# Side-chain swaps in a minibinder against a tRNA-specific adenosine deaminase

The target was the tRNA-specific adenosine deaminase of Alphaproteobacteria: MEMALEEARAAEERGEVPIGAVVVVDDIAVSRSGNRTRELKDVTAHAEIAAIRLACEALGQERLVGADLYVTLEPCTMCAAAISFARIRRLYYGAEDPKGGAVDNGVRFYGQPTCHHAPEVYSGFNEVQSADLLRKFFSQRREAP

The starting design was a helical minibinder of 64 residues: SGEAARREYLRAARENVEALEKLGKPKAVAALLTMMDDARSSDPKMMPRRSKIMMKIVRNALSQ

The site comprised the target's strands and loop from Val25 to Arg32, a helix and loop from Leu54 to Gln61, and Met3. Helices 2 and 3 of the binder lay against it. All structures were computed, and every statement about binding is a prediction from a modeled interface, not a measurement.

Each variant was built on and compared with the reference, the best design up to that point. Residues belong to the binder unless assigned to the target.

## Asn60Thr

Asn60, in helix 3, hydrogen-bonded to the backbone of target Glu57 and Ala58 and touched target Leu59. For binding to the target, threonine here was predicted to be detrimental. The variant could not be placed reliably, perhaps because threonine was too short to reach that backbone.

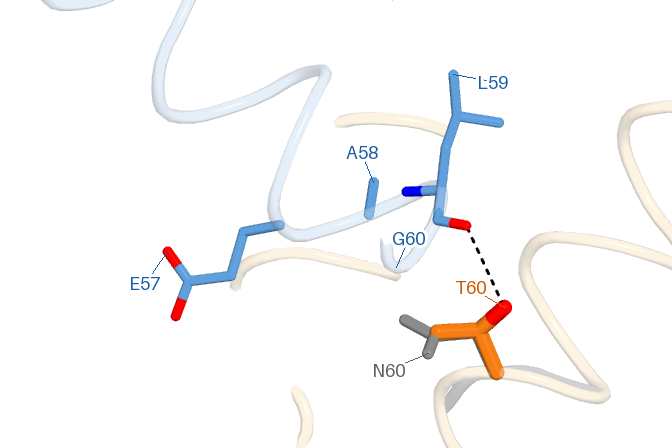
Asn60Thr, with the old side chain gray, the new one orange, and target Glu57 to Gly60 blue. Each close-up shows one of several predicted models, with close polar atoms joined by dashes; the discussion ignores those that don't recur across predictions.

## Met35Trp

Met35, in helix 2, rested against target Ile28 and Val30. In this model, tryptophan appeared to leave the binder far worse at binding. No dependable arrangement emerged, and the bulky indole may not have fitted against the strand.

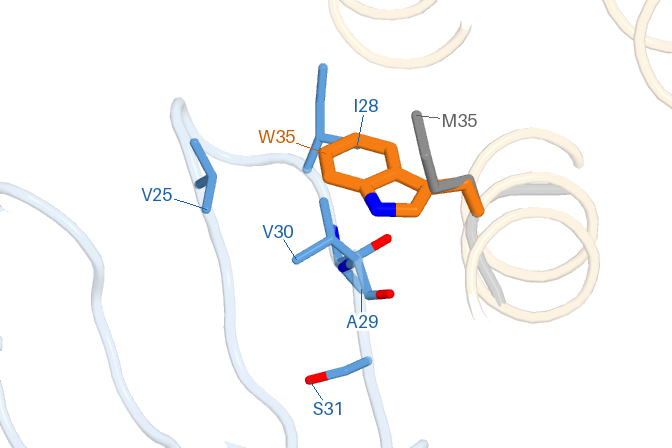
Met35Trp, overlaid on the earlier pose, near target Ile28 and Val30.

## Lys27Ala

Lys27, in helix 2, lay against target Glu57 and formed a salt bridge with it. Our model suggested that alanine enhanced recognition of the target, and this variant became the reference. Ala27 kept the contact without the charge pair. An exposed salt bridge may not have repaid the cost of ordering and desolvating a lysine.

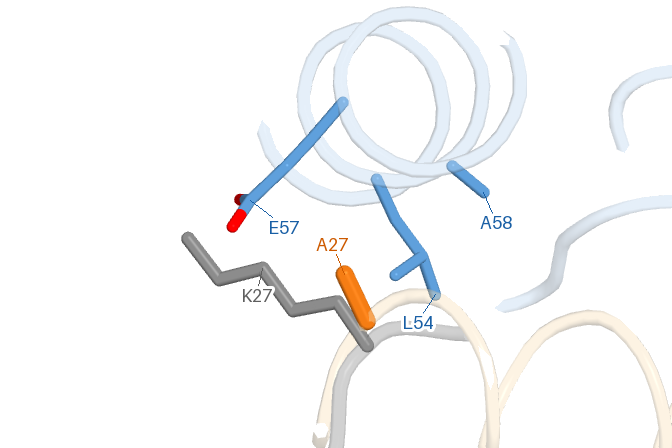
Lys27Ala beside target Leu54, Glu57 and Ala58.

## Ala28Glu, Met35Trp, Arg49Glu and Arg50Met

In helix 2, Ala28 grazed target Ala58 and Met35 covered target Ile28 and Val30. In helix 3, both arginines touched target Ile28, and Arg49 also bonded to the target's Asp26 backbone and Asp27 carboxylate. The combination was predicted to be highly detrimental to binding and had no reliable placement. Met35Trp had already done badly alone, and Glu49 may have added charge repulsion.

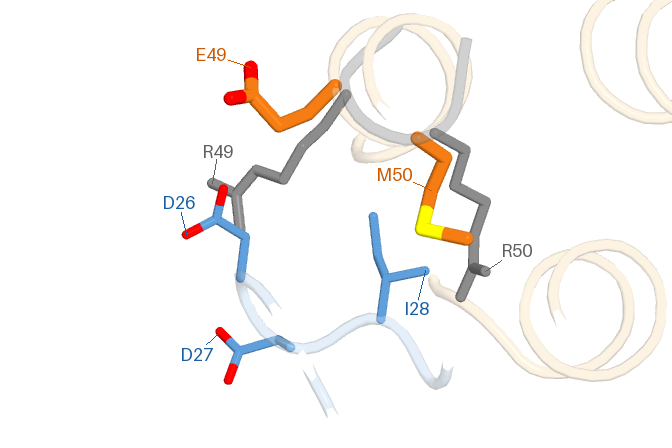
Arg49Glu and Arg50Met, overlaid on the earlier pose, near target Asp26, Asp27 and Ile28.

## Asp38Tyr

Asp38, in helix 2, touched target Ala29 and hydrogen-bonded to its backbone. Tyrosine appeared to leave the modeled binder worse at binding. It contacted target Met3 and Ala29, but the hydrogen bond vanished and Thr34 lost target Met3. The new packing probably could not replace that bond.

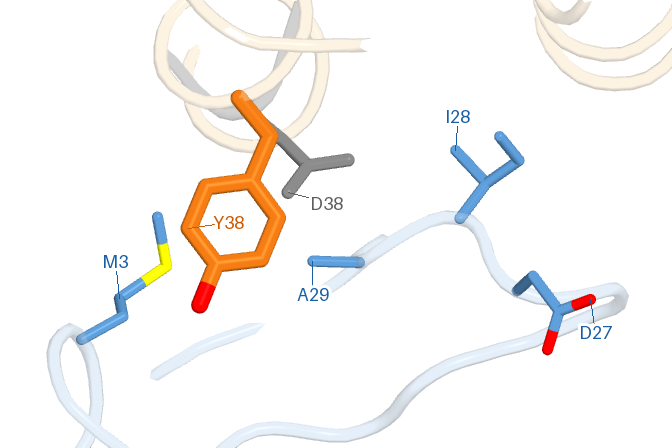
Asp38Tyr beside target Met3 and Ala29.

## Ala31Val

Ala31, in helix 2, only brushed target Val30 and Ala58. Our model suggested that valine enhanced recognition, and the swap was kept. Val31 packed against target Val30, Leu54 and Ala58, probably filling a hydrophobic gap between strand and helix.

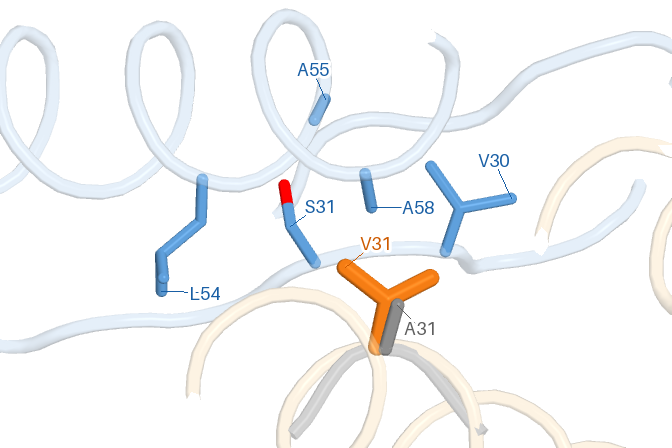
Ala31Val among target Val30, Leu54 and Ala58.

## Leu33Glu, Met35Val, Ile53Met and Asn60Met

Leu33, in helix 2, grazed target Arg32. Met35 and helix 3's Ile53 shared target Ile28, while Asn60 held the target helix's backbone. For binding, these swaps were predicted to be highly detrimental. Met53 reached target Val25 and Val30 as well, and Glu33 and Val35 kept their positions' partners. Met60 touched target Leu59 and Gly60 without hydrogen bonds, and Arg49 lost its backbone bond too. These polar losses may have contributed.

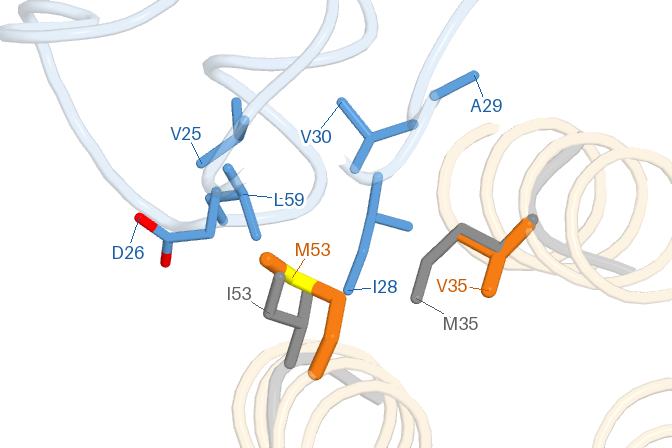
Ile53Met and Met35Val near target Val25, Ile28 and Val30.

## Met35Glu

Met35 still lay across target Ile28 and Val30. In this model, glutamate appeared to make binding far worse. No trustworthy complex resulted, plausibly because burying a carboxylate against hydrophobic side chains is costly.

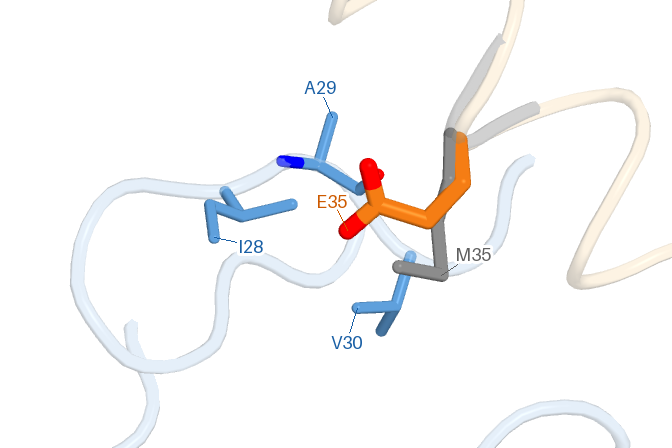
Met35Glu, overlaid on the earlier pose, near target Ile28, Ala29 and Val30.

## Leu33Tyr, Asp38Phe, Arg50Val and Ile57Lys

Leu33 skimmed target Arg32, Asp38 bonded to target Ala29, and Arg50 touched target Ile28. Ile57, in helix 3, met target Ala58 and Leu59. Our model suggested that the set greatly hindered recognition, leaving the binder's position uncertain. Removing the Asp38 hydrogen bond and putting a charge beside target Leu59 were both possible causes.

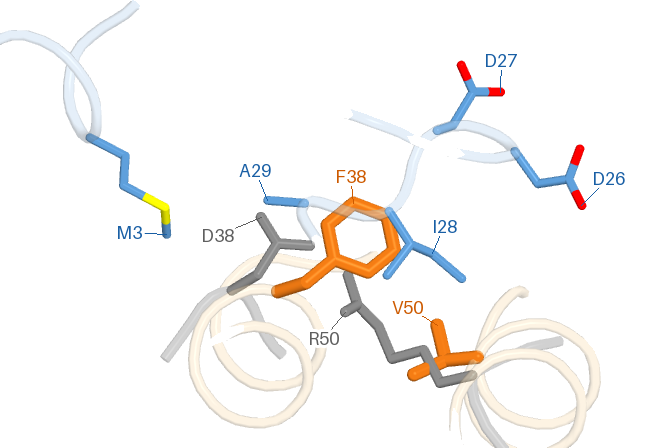
Asp38Phe and Arg50Val, overlaid on the earlier pose, near target Met3, Ile28 and Ala29.

## Asp37Leu, Asp38Asn, Arg50Leu and Ile53Val

Asp37, in helix 2, formed a salt bridge with target Arg32, Asp38 bonded to target Ala29, and Arg50 and Ile53 touched target Ile28. Together the swaps were predicted to be detrimental to binding. Leu50 and Val53 retained that packing, but Leu37 only grazed the target and Asn38 made no backbone bond. Arg49 also lost its salt bridge, so weakened polar anchoring was a likely explanation.

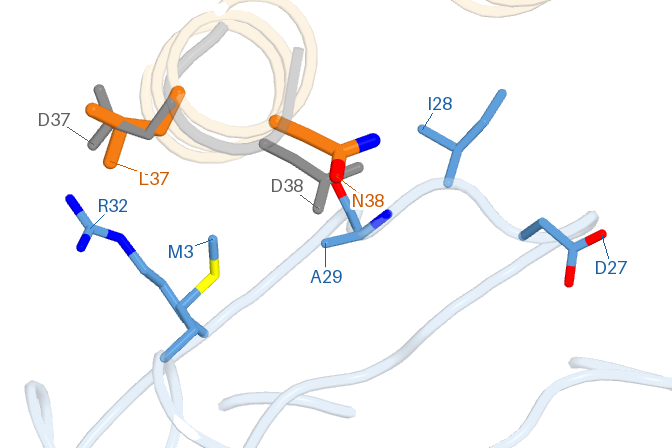
Asp38Asn and Asp37Leu near target Met3, Ala29 and Arg32.

## Met35Phe

Met35 offered target Ile28 and Val30 a flexible, unbranched chain. In this model, phenylalanine appeared to leave the binder far worse at binding, with no well-defined placement. Alongside tryptophan and glutamate, this suggested that the position needed both a nonpolar character and a slender shape.

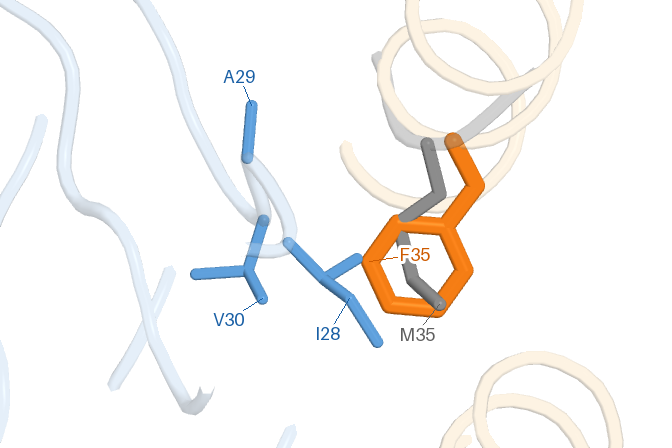
Met35Phe beside target Ile28, Ala29 and Val30.

## Arg50Phe

Arg50 leaned on target Ile28 without a charged partner on the target. Our model suggested that phenylalanine enhanced recognition, and it entered the reference. Phe50 touched the same isoleucine, probably offering it a better nonpolar surface. Arg49 traded its backbone bond to target Asp26 for a salt bridge, while Val31 and Asp37 lost some packing.

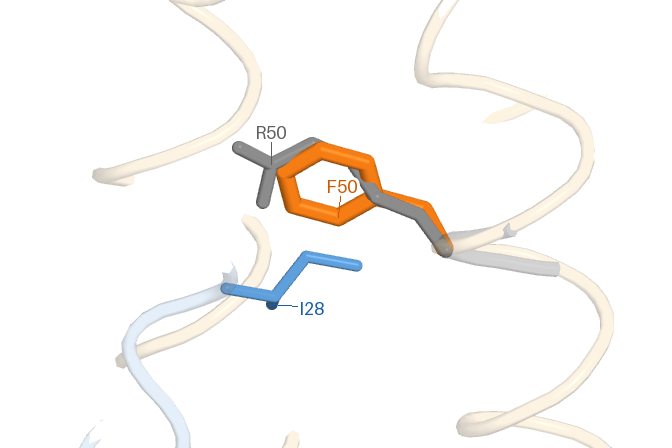
Arg50Phe beside target Ile28.

## Ile53Thr, Lys56Val, Ile57Phe and Asn60Gln

Along helix 3, Ile53 touched target Ile28 and the other three touched target Leu59. Lys56 also hydrogen-bonded to target Gln61, and Asn60 to the target backbone. For binding, the group was predicted to be detrimental. Thr53 kept its contact and Phe57 added target Val30, but Val56 and Gln60 lacked the hydrogen bonds, a loss that may have outweighed the gains.

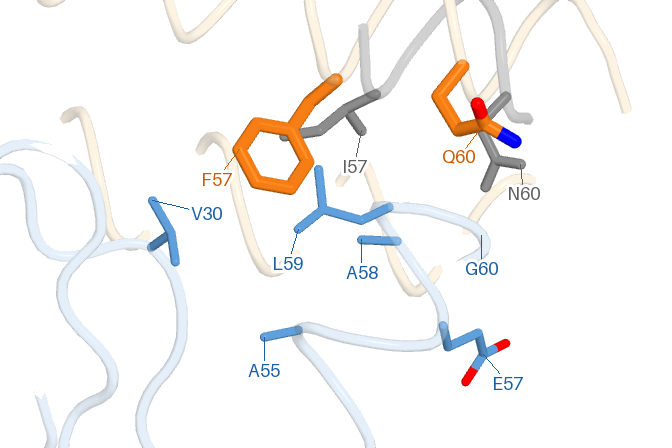
Asn60Gln and Ile57Phe near target Val30, Ala58, Leu59 and Gly60.

## Ile57Tyr

Ile57 sat against target Ala58 and Leu59. Tyrosine appeared to leave the modeled binder far worse at binding. The ring kept both contacts and reached target Val30, but Lys56 lost its bond to target Gln61 and Arg49 its bridge to target Asp26. Although helix 2 gained contacts, the added bulk may have shifted helix 3.

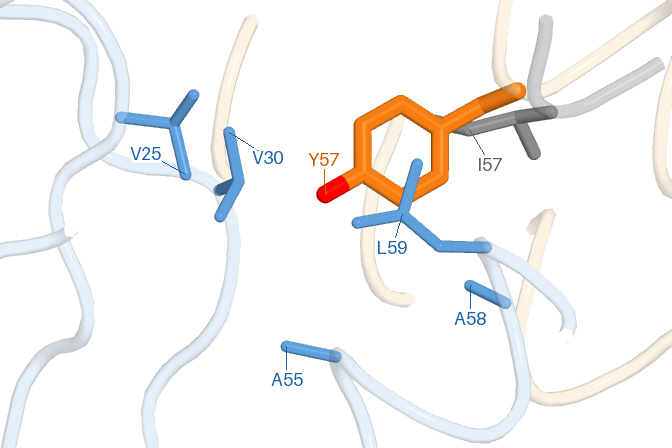
Ile57Tyr among target Val30, Ala58 and Leu59.

## Ile53Leu

Ile53 rested on target Ile28. Our model suggested that leucine had little effect on recognition, and the reference stayed unchanged. Leu53 kept the contact, as might be expected of an isomer. Met46, in helix 3, lost target Ile28 and Arg49 lost its bridge to target Asp26, apparently at little cost.

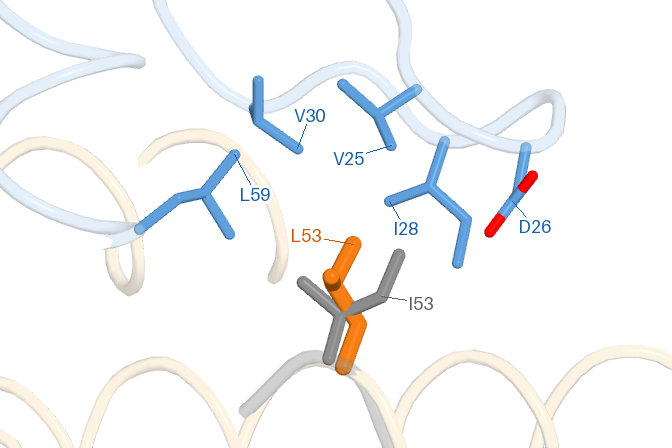
Ile53Leu near target Val25, Ile28 and Val30.

## Glu8Arg, Lys22Arg, Phe50Tyr and Ile57Val

Glu8 and Lys22, in helix 1, had no lasting contact with the target. Phe50 touched target Ile28, and Ile57 target Ala58 and Leu59. For binding, the combination was predicted to be beneficial, and all four swaps were kept. Tyr50 retained its partner, Val57 held only target Ala58, and neither arginine engaged the target steadily. Target Arg32 regained a hydrogen bond from Thr34 and packing from Asp37. The binder may have seated better, but no single swap could be credited.

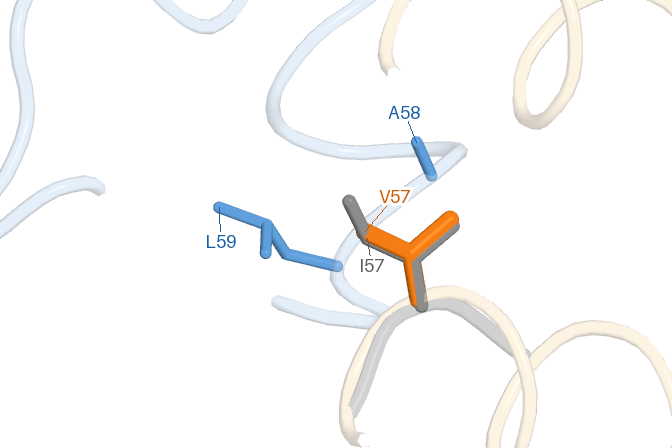
Ile57Val beside target Ala58 and Leu59.

## Val31Ile, Leu33Arg, Arg49Glu and Tyr50Phe

Val31 touched target Val30 and Ala58, Leu33 grazed target Arg32, Arg49 paired with target Asp27, and Tyr50 covered target Ile28. In this model, the swaps appeared to worsen binding. Ile31 added target Ser31 and Leu54, contacts at positions 33 and 50 were unchanged, and Val57 lost target Ala58. Glu49 lacked the salt bridge and sat near target Asp26, making repulsion a plausible contributor.

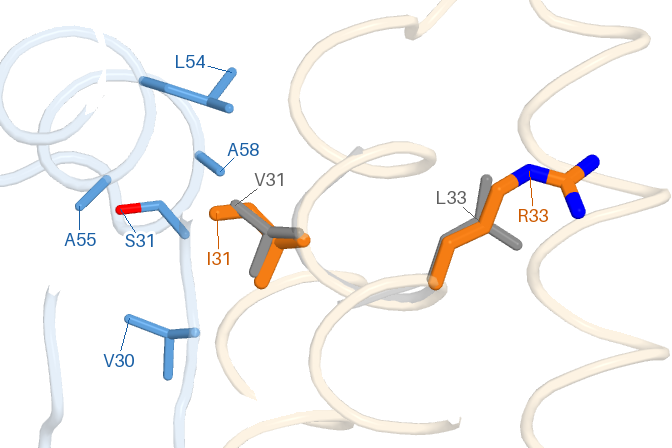
Val31Ile and Leu33Arg with target Val30, Ser31, Leu54 and Ala58.

## Asp38Leu

Asp38 still hydrogen-bonded to the backbone of target Ala29. Our model suggested that leucine greatly hindered recognition. Leu38 packed against target Ile28 and Ala29 but, like tyrosine and asparagine before it, made no backbone bond, which probably left a polar group on the target unsatisfied.

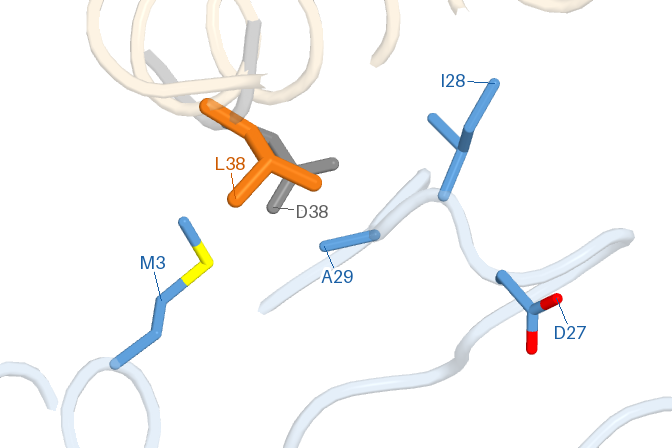
Asp38Leu beside target Ile28 and Ala29.

## The final design and what the target wants

The best design carried Glu8Arg, Lys22Arg, Lys27Ala, Ala31Val, Arg50Tyr and Ile57Val. It had a confidently modeled interface and was predicted to bind far better than the starting design.

Its sequence was: SGEAARRRYLRAARENVEALERLGKPAAVAVLLTMMDDARSSDPKMMPRYSKIMMKVVRNALSQ

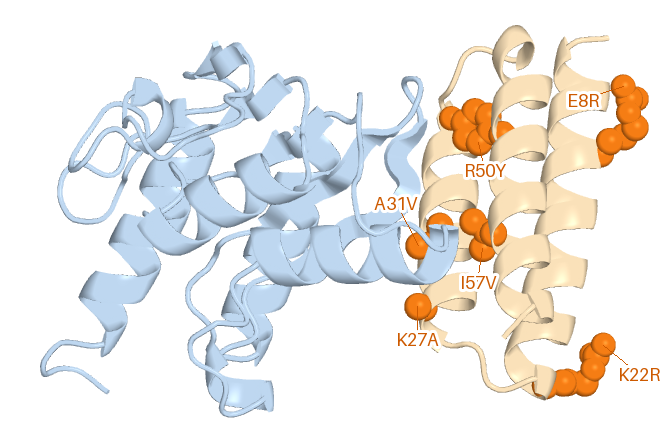
The final complex, with the target pale blue, the binder pale orange, and side chains that differ from the start as orange spheres.

The predictions favored a closely fitted hydrophobic center over target Ile28, Val30 and Ala58: methionine at binder position 35, valine at 31, an aromatic ring at 50, isoleucine or leucine at 53, and a compact aliphatic residue at 57. At position 27, they preferred alanine to lysine.

Around that center, the favored designs kept their polar anchors. Asp38 and Asn60 bonded to the target backbone, and single swaps supported the importance of both. Thr34 and Asp37 engaged target Arg32, Arg49 paired with target Asp27, and Lys56 bonded to target Gln61, although none of these was tested alone.

The predictions argued against aromatic or acidic residues at 35, tyrosine at 57 and, less certainly, glutamate at 49 beside the target's acidic loop. They also disfavored trading the backbone hydrogen bonds at 38 and 60 for extra packing.